The target was ribonuclease H from the Microgenomates group.

Target sequence: MPNYWIYTDGGSRGNPGNAGIGVIVFRDPHKKEVVFEQSSYIGVETNNTAEYRAVLAGMEWVEQLPHSPEKQGVYFYEDSQLVVEQLNKRYKINQPHLLSFAQRVWEMCQRLIEKNITISFQYVPREMNKEADRLVNQSLDAHRE

Starting binder sequence: MIDIQLSFDADGRLIDIRADGAPPELQREARRVAARYVARHKTIGLNEDERDNIGFEIVQRAMEALQ

Predicted structure:
């Protein structure tokens, strides 16, 4: 079973405002092979809620993967260092609704261990997250009426 | 674990942000970002969710500035 490299982004036009998420999954670390994309409007939300909901959407895709006979790595990338630090439990999450999202992510990570799948969260600069950003903008542009 | 705390004055204006346990440069940058935020945005009359969102935004931008 291959490893996966997952880039997520979430954002809103206004804070709060019309919000979208982008998820893109690569089969390789060099962004050569896309195996999944999601571009979704998520309603009126804050930027930080959109960021977390994007991570959850990526995690939902991972949970549908079959049990792996060998250890399988799934590497998440976000252009928000604060989200990454919070998900890695280095920064406290003081907002109850964000803590609820993070707890769901952590519960999914625990279940995936039983499938021999490990999750990591790493920061990437914004210019390295253009594909996920495009999917966010696509969802927001499609929602304009 | 690093804890991010906002301070407001009696009128409800944001006057400080602290990231206890964070690198000193992040604390300094967060204060600079907070000062710019207050100059550009209303902080009086904000509800709890709006205040929490401001804290998140300030720290996120401070981290971006240090990269």
């Amino acid at each position: 079973m291959p490893n996966y490299w997952i880039y997520t982004d979430g954002g809103s036009r206004g804070n709060p405002g019309n919000a979208g998420i982008g998820v893109i999954v690569f089969r390789d670390p060099h962004k050569k092979e896309v195996v999944f994309e999601q571009s979704s409007y998520i309603g009126v939300e804050t930027n930080n809620t959109a960021e977390y909901r994007a991570v959850l959407a990526g995690m939902e895709w991972v949970e549908q993967l079959p049990h792996s006979p060998e250890k399988q790595g799934v590497y998440f990338y976000e252009d928000s260092q604060l989200v990454v630090e919070q998900l890695n439990k280095r920064y406290k999450i003081n907002q109850p609704h964000l803590l609820s999202f993070a707890q769901r992510v952590w519960e999914m990570c625990q279940r995936l261990i039983e499938k021999n799948i490990t999750i990591s969260f790493q920061y990437v600069p914004r210019e390295m997250n253009k594909e996920a950003d495009r999917l966010v903008n696509q969802s927001l542009d499609a929602h304009r009426e | 674990m690093i804890d991010i705390q906002l301070s407001f004055d009696a009128d409800g204006r944001l006057i400080d942000i602290r990231a206890d346990g964070a690198p000193p440069e992040l604390q300094r940058e967060a204060r600079r970002v907070a000062a710019r935020y207050v100059a550009r945005h209303k902080t009086i009359g904000l509800n709890e969710d709006e205040r929490d969102n401001i804290g998140f935004e300030i720290v996120q931008r401070a981290m971006e500035a240090l990269q």

Every structure and binding outcome here came from computation, not experiment.

## Step 1: Met1Gln, Asn53Asp, Glu64Arg

The binder's Met1 lay against the target loop from Lys89 to Lys92. In the second helix, Asn53 hydrogen-bonded to target Asn15 and Asn48, while Glu64 grazed target Asp79 and Arg126. Scoring the three substitutions together suggested much poorer binding. The variant could not be placed reliably, and no single substitution could be blamed. The starting design remained the parent, the best design so far.

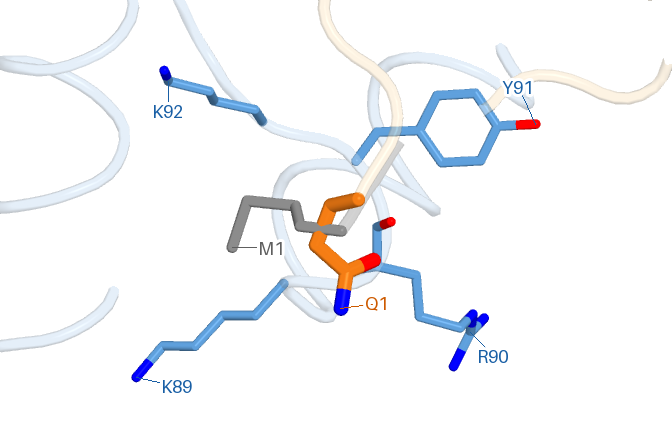
Met1Gln beside target Lys89 to Lys92, with the old side chain gray, the new one orange and target residues blue. These views use one predicted model apiece and draw its polar contacts as dashes; the text counts only contacts that most of the models share.

## Step 2: Asp52Tyr

Asp52, in the binder's second helix, rested against target Gln95. With tyrosine there, the binder was predicted to bind more tightly, and the variant became the parent. The ring reached target Asn94 as well as Gln95, and the broader contact probably helped in this pose.

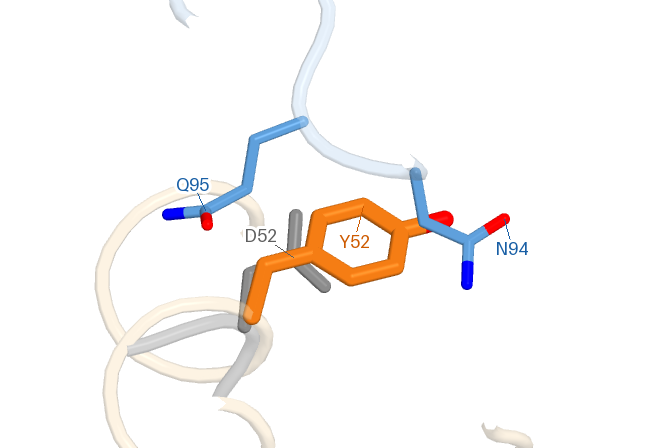
Asp52Tyr with target Asn94 and Gln95.

## Step 3: Met63Arg

Further along that helix, Met63 touched target Gln81, Leu82 and Tyr91. Swapped into the parent, arginine boosted predicted binding and was carried forward. It hydrogen-bonded to target Tyr91, and the pose shifted: binder Asn47 and Asp49 gained hydrogen bonds to target Asn15, while binder Tyr52, Asn53 and Phe56 lost some contacts. The benefit may have come from the new bond, the repositioning or both.

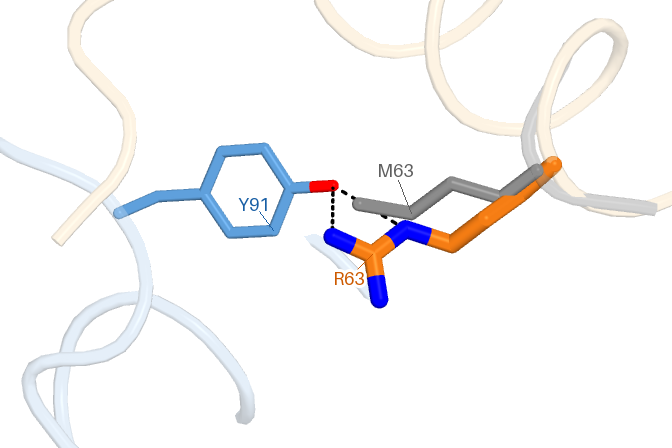
Met63Arg with target Tyr91, the old binder laid onto the new pose.

## Step 4: Asp49Leu, Asn53Leu, Val59Leu

In the second helix, Asp49 hydrogen-bonded to target Asn15 and Asn48, Asn53 bonded to target Asn48, and Val59 leaned on target Tyr91. In the triple-leucine variant, predicted binding was far weaker than in the parent, which was retained. No dependable binding mode emerged. Leucine side chains cannot hydrogen-bond, a plausible cost at 49 and 53, though the substitutions were not separated.

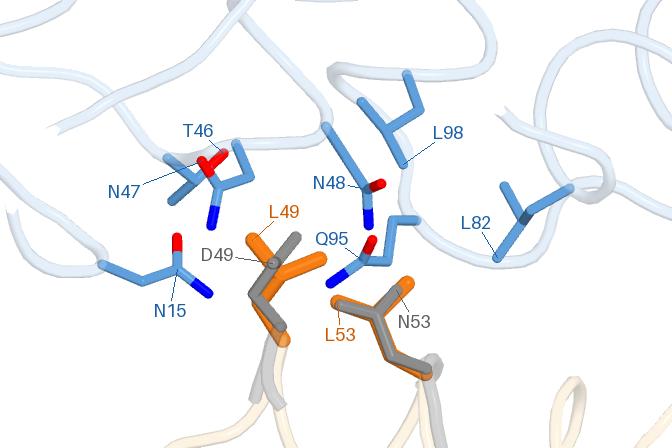
Asp49Leu and Asn53Leu on the parent's pose, near target Asn15, Thr46, Asn48 and Gln95.

## Step 5: Ile4Thr, Asp49Arg, Phe56Lys

Ile4, on the binder's first strand, touched target Tyr91. Asp49 bonded to target Asn15 and Asn48, and Phe56 covered target Gln81, Leu82, Glu85 and Tyr91. The variant was predicted to bind far less strongly than the parent and was dropped. Its position on the target was uncertain. Losing nonpolar surface and reversing a charge could both have contributed.

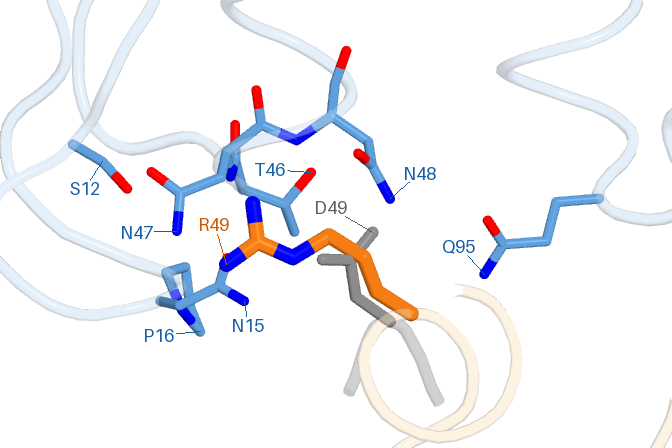
Asp49Arg on the parent's pose, near target Asn15, Thr46, Asn48 and Gln95.

## Step 6: Glu48Arg

Glu48, at the start of the second helix, lay against target Gln95. Scoring Glu48Arg suggested much poorer binding, so the parent stayed. The arginine found no lasting partner on the target. The lost contact or the reversed charge may have mattered, but the contacts hardly explained so large a drop.

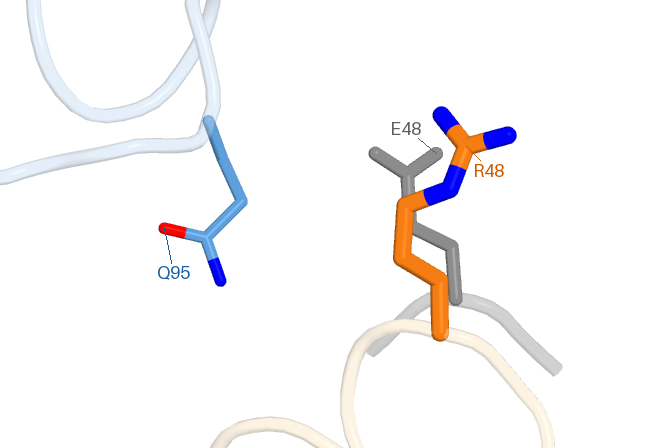
Glu48Arg with target Gln95.

## Step 7: Ile4Val

Ile4 met target Tyr91 with its side chain and hydrogen-bonded to target Asn94 through its backbone. With valine in its place, the binder was expected to bind more loosely, and the substitution was discarded. Both contacts survived, but binder Arg63 lost its bond to Tyr91, while binder Gln60 settled against that ring. The smaller side chain may have subtly altered the fit around the tyrosine.

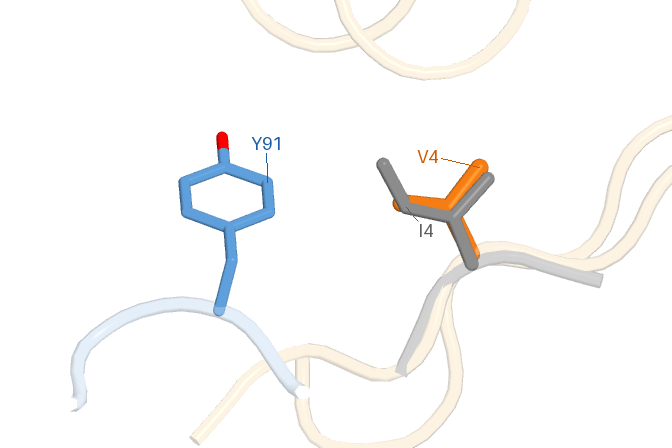
Ile4Val with target Tyr91.

## Step 8: Asp11Glu

Asp11 sat in a binder loop and made no persistent contact with the target. Introduced into the parent, glutamate left predicted binding about the same and was not adopted here. It also stayed clear of the target, and keeping the charge at such a remote site presumably changed little.

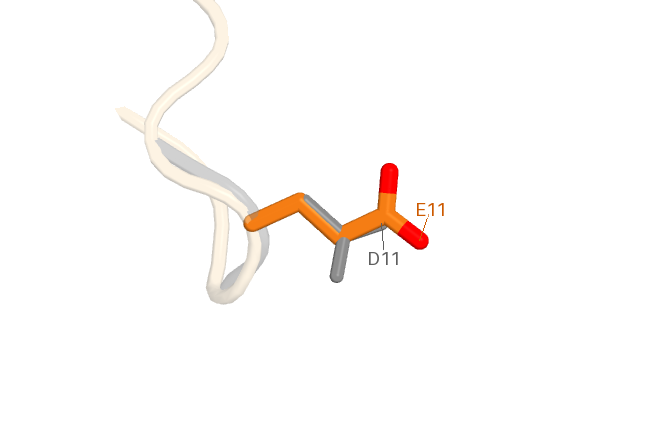
Asp11Glu, with no target residue close enough to draw.

## Step 9: Asp49Arg

Asp49 hydrogen-bonded to target Asn15 and Asn48 and touched target Thr46. With arginine as the only substitution, modelled binding was far weaker than in the parent, which stood. No reliable pose was found, so this substitution sufficed for a loss like that in step 5. A long, positive side chain probably could not replace a short carboxylate among these polar groups.

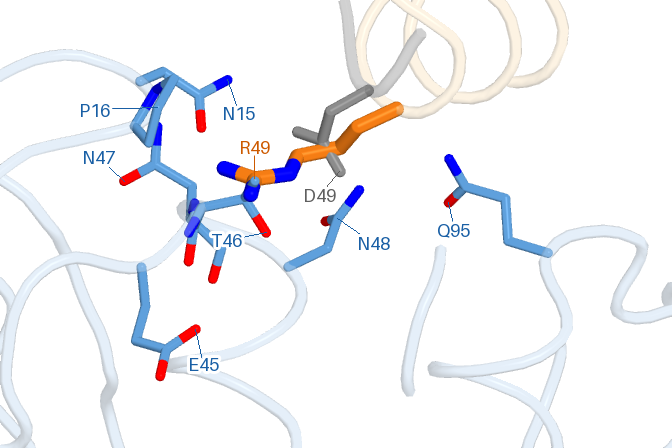
Asp49Arg on the parent's pose, near target Asn15, Glu45, Thr46 and Asn48.

## Step 10: Phe56Met

Phe56, midway along the second helix, lay across target Gln81, Leu82, Glu85 and Tyr91. The methionine variant was predicted to bind far less strongly and was rejected. Met56 reached only Leu82 and Tyr91, and binder Val59 lost touch with Tyr91. A flexible chain apparently covered this patch less well than a broad ring.

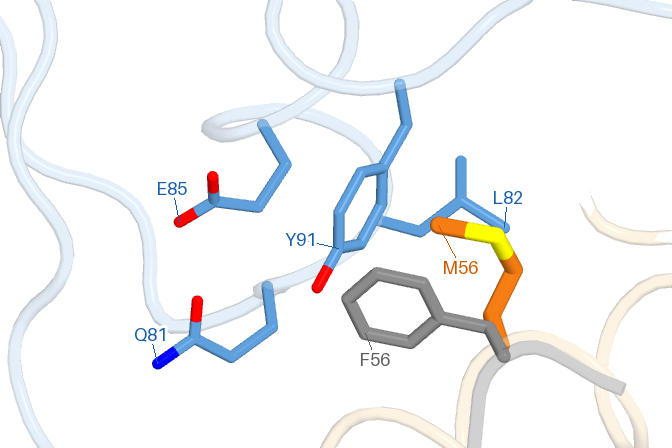
Phe56Met with target Gln81, Leu82, Glu85 and Tyr91.

## Step 11: Gln60Asp

One turn further on, Gln60 hydrogen-bonded to target Tyr91. Scoring Gln60Asp suggested much poorer binding, and the parent was kept. Asp60 touched target Gln81 instead, while binder Asp49, Tyr52 and Phe56 each lost contact with part of the site. Aspartate was probably too short to keep the bond to the tyrosine.

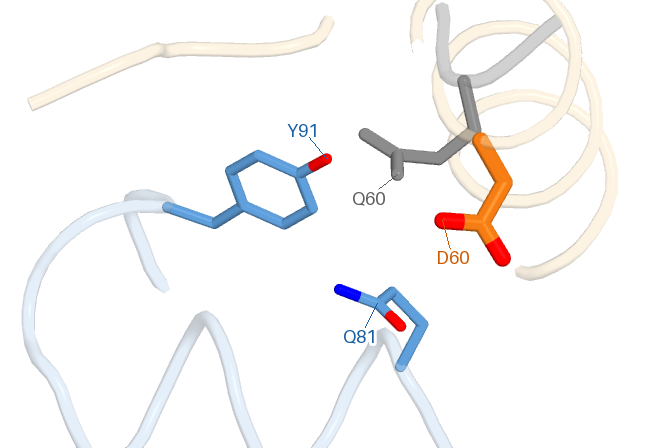
Gln60Asp with target Gln81 and Tyr91.

## Step 12: Ile2Tyr, Glu50Leu, Arg63Lys

Ile2, in the binder's opening loop, formed backbone hydrogen bonds with target Arg90 and Lys92 and touched target Tyr91. Glu50 skimmed target Asn15, and Arg63 bonded to Tyr91. With all three replaced, the binder was predicted to bind far more loosely, and the variant was set aside. Its placement was unresolved. Crowding or a lost bond at Tyr91 was possible, but neither was tested alone.

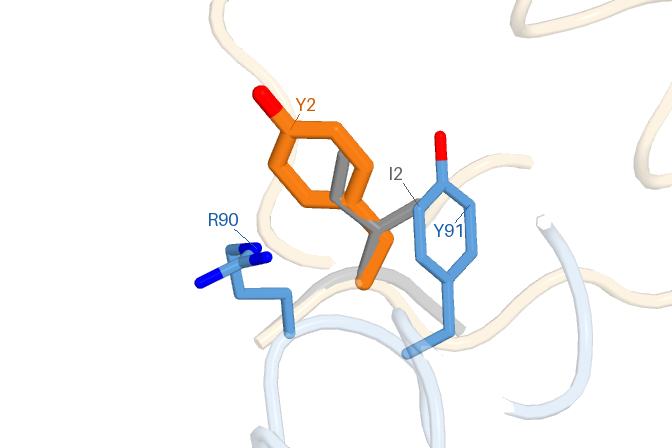
Ile2Tyr with target Arg90 and Tyr91.

## Step 13: Phe56Leu

The parent's Phe56 contacted target Gln81, Leu82, Glu85 and Tyr91. Swapping in leucine severely impaired predicted binding, so phenylalanine stayed. Leu56 kept these contacts except Glu85, and binder Val59 again parted from Tyr91. As with methionine, hydrophobicity without the ring's size and flat shape seemed insufficient.

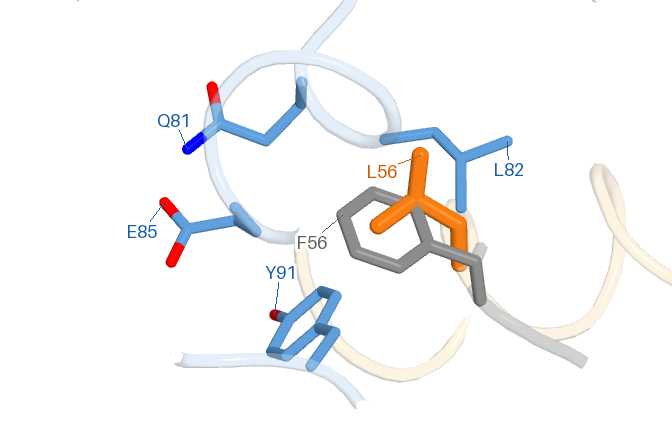
Phe56Leu with target Gln81, Leu82, Glu85 and Tyr91.

## Step 14: Asp11Glu, Glu50Gln, Tyr52Asp

Asp11 lay away from the target, and Glu50 brushed target Asn15. Tyr52 by now touched target Leu82 and Gln95 and hydrogen-bonded to target Gln86 and the backbone of Lys92 and Asn94. In this variant, predicted binding was far stronger than in the parent, and all three substitutions were carried forward.

Glu11 remained remote and Gln50 marginal. The restored Asp52 hydrogen-bonded to target Gln95, and binder Asp49 gained bonds to target Thr46 and the Asn48 backbone. Since Asp11Glu alone had been neutral, positions 50 and 52 were the likelier causes, though neither was isolated. Tyrosine's advantage in step 2 may have depended on the earlier pose.

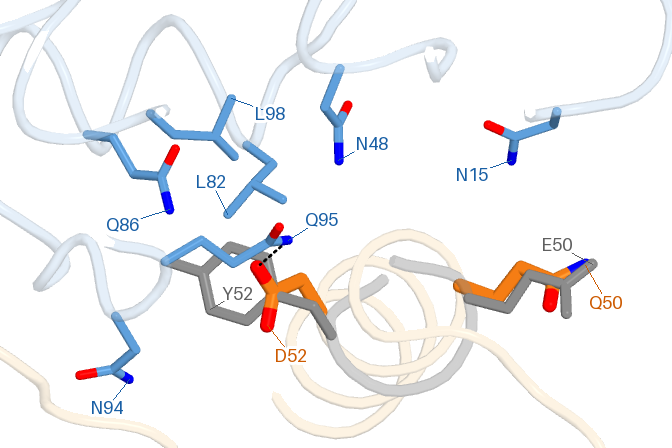
Tyr52Asp and Glu50Gln near target Asn15, Leu82, Gln86, Asn94 and Gln95.

## Step 15: Arg51Lys, Glu57Arg, Glu64Arg

None of these second-helix residues held a stable contact with the target in the new parent. The variant was predicted to bind about as strongly as the parent, which was retained. The new side chains did not engage the target either, probably explaining why even charge reversals were tolerated.

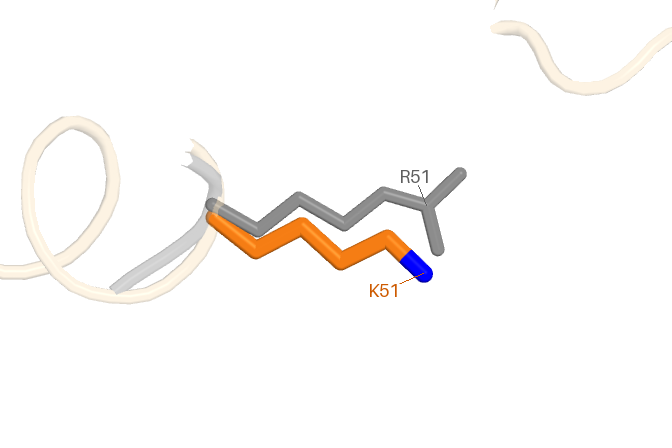
Arg51Lys, with no target residue close enough to draw.

## Step 16: Phe56His

Phe56 still spanned target Gln81, Leu82, Glu85 and Tyr91. Scoring Phe56His suggested poorer binding, and it was not kept. His56 touched only Leu82 and Tyr91. Binder Arg63 gained a salt bridge to target Glu85, but binder Asp49 lost its recent bonds to target Thr46 and the Asn48 backbone. The smaller, more polar ring likely filled the site less well.

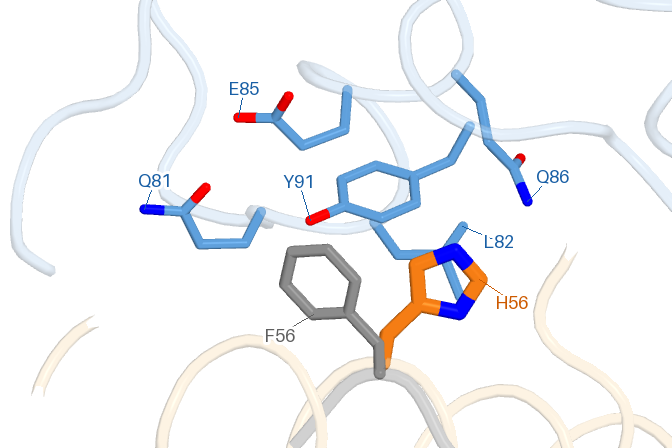
Phe56His with target Gln81, Leu82, Glu85, Gln86 and Tyr91.

## The best design and what the predictions favor

The step 14 variant was the best overall, with a confidently modelled interface and far better predicted binding than the start. It differed from the start by Asp11Glu, Glu50Gln and Met63Arg.

Final binder sequence: MIDIQLSFDAEGRLIDIRADGAPPELQREARRVAARYVARHKTIGLNEDQRDNIGFEIVQRAREALQ

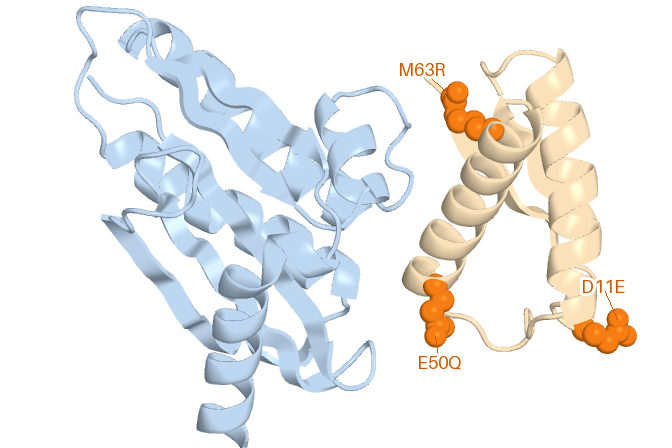
The final complex, with the target pale blue, the binder pale orange and side chains that differ from the start as orange spheres.

The predictions favored a binder that surrounded target Tyr91. Binder residues 1 to 4 ran along the target's Lys89 to Asn94 loop, with backbone hydrogen bonds, a salt bridge from Asp3 to target Lys92, and isoleucine preferred over valine at 4. From the second helix, Val59 supplied nonpolar contact with Tyr91, while the long, polar Gln60 and Arg63 hydrogen-bonded to it. Position 56 called for a large hydrophobic ring, with phenylalanine beating methionine, leucine and histidine.

Near the helix's start, the predictions favored polar side chains: binder Asp49 and Asn53 at target Asn48, and binder Glu48 and Asp52 at target Gln95, although the preference at 52 appeared to depend on context. Binder positions 11, 51, 57 and 64 tolerated the changes tried once clear of the target. The substitutions to avoid were arginine at 48 or 49, aspartate at 60, and smaller or nonaromatic side chains at 56.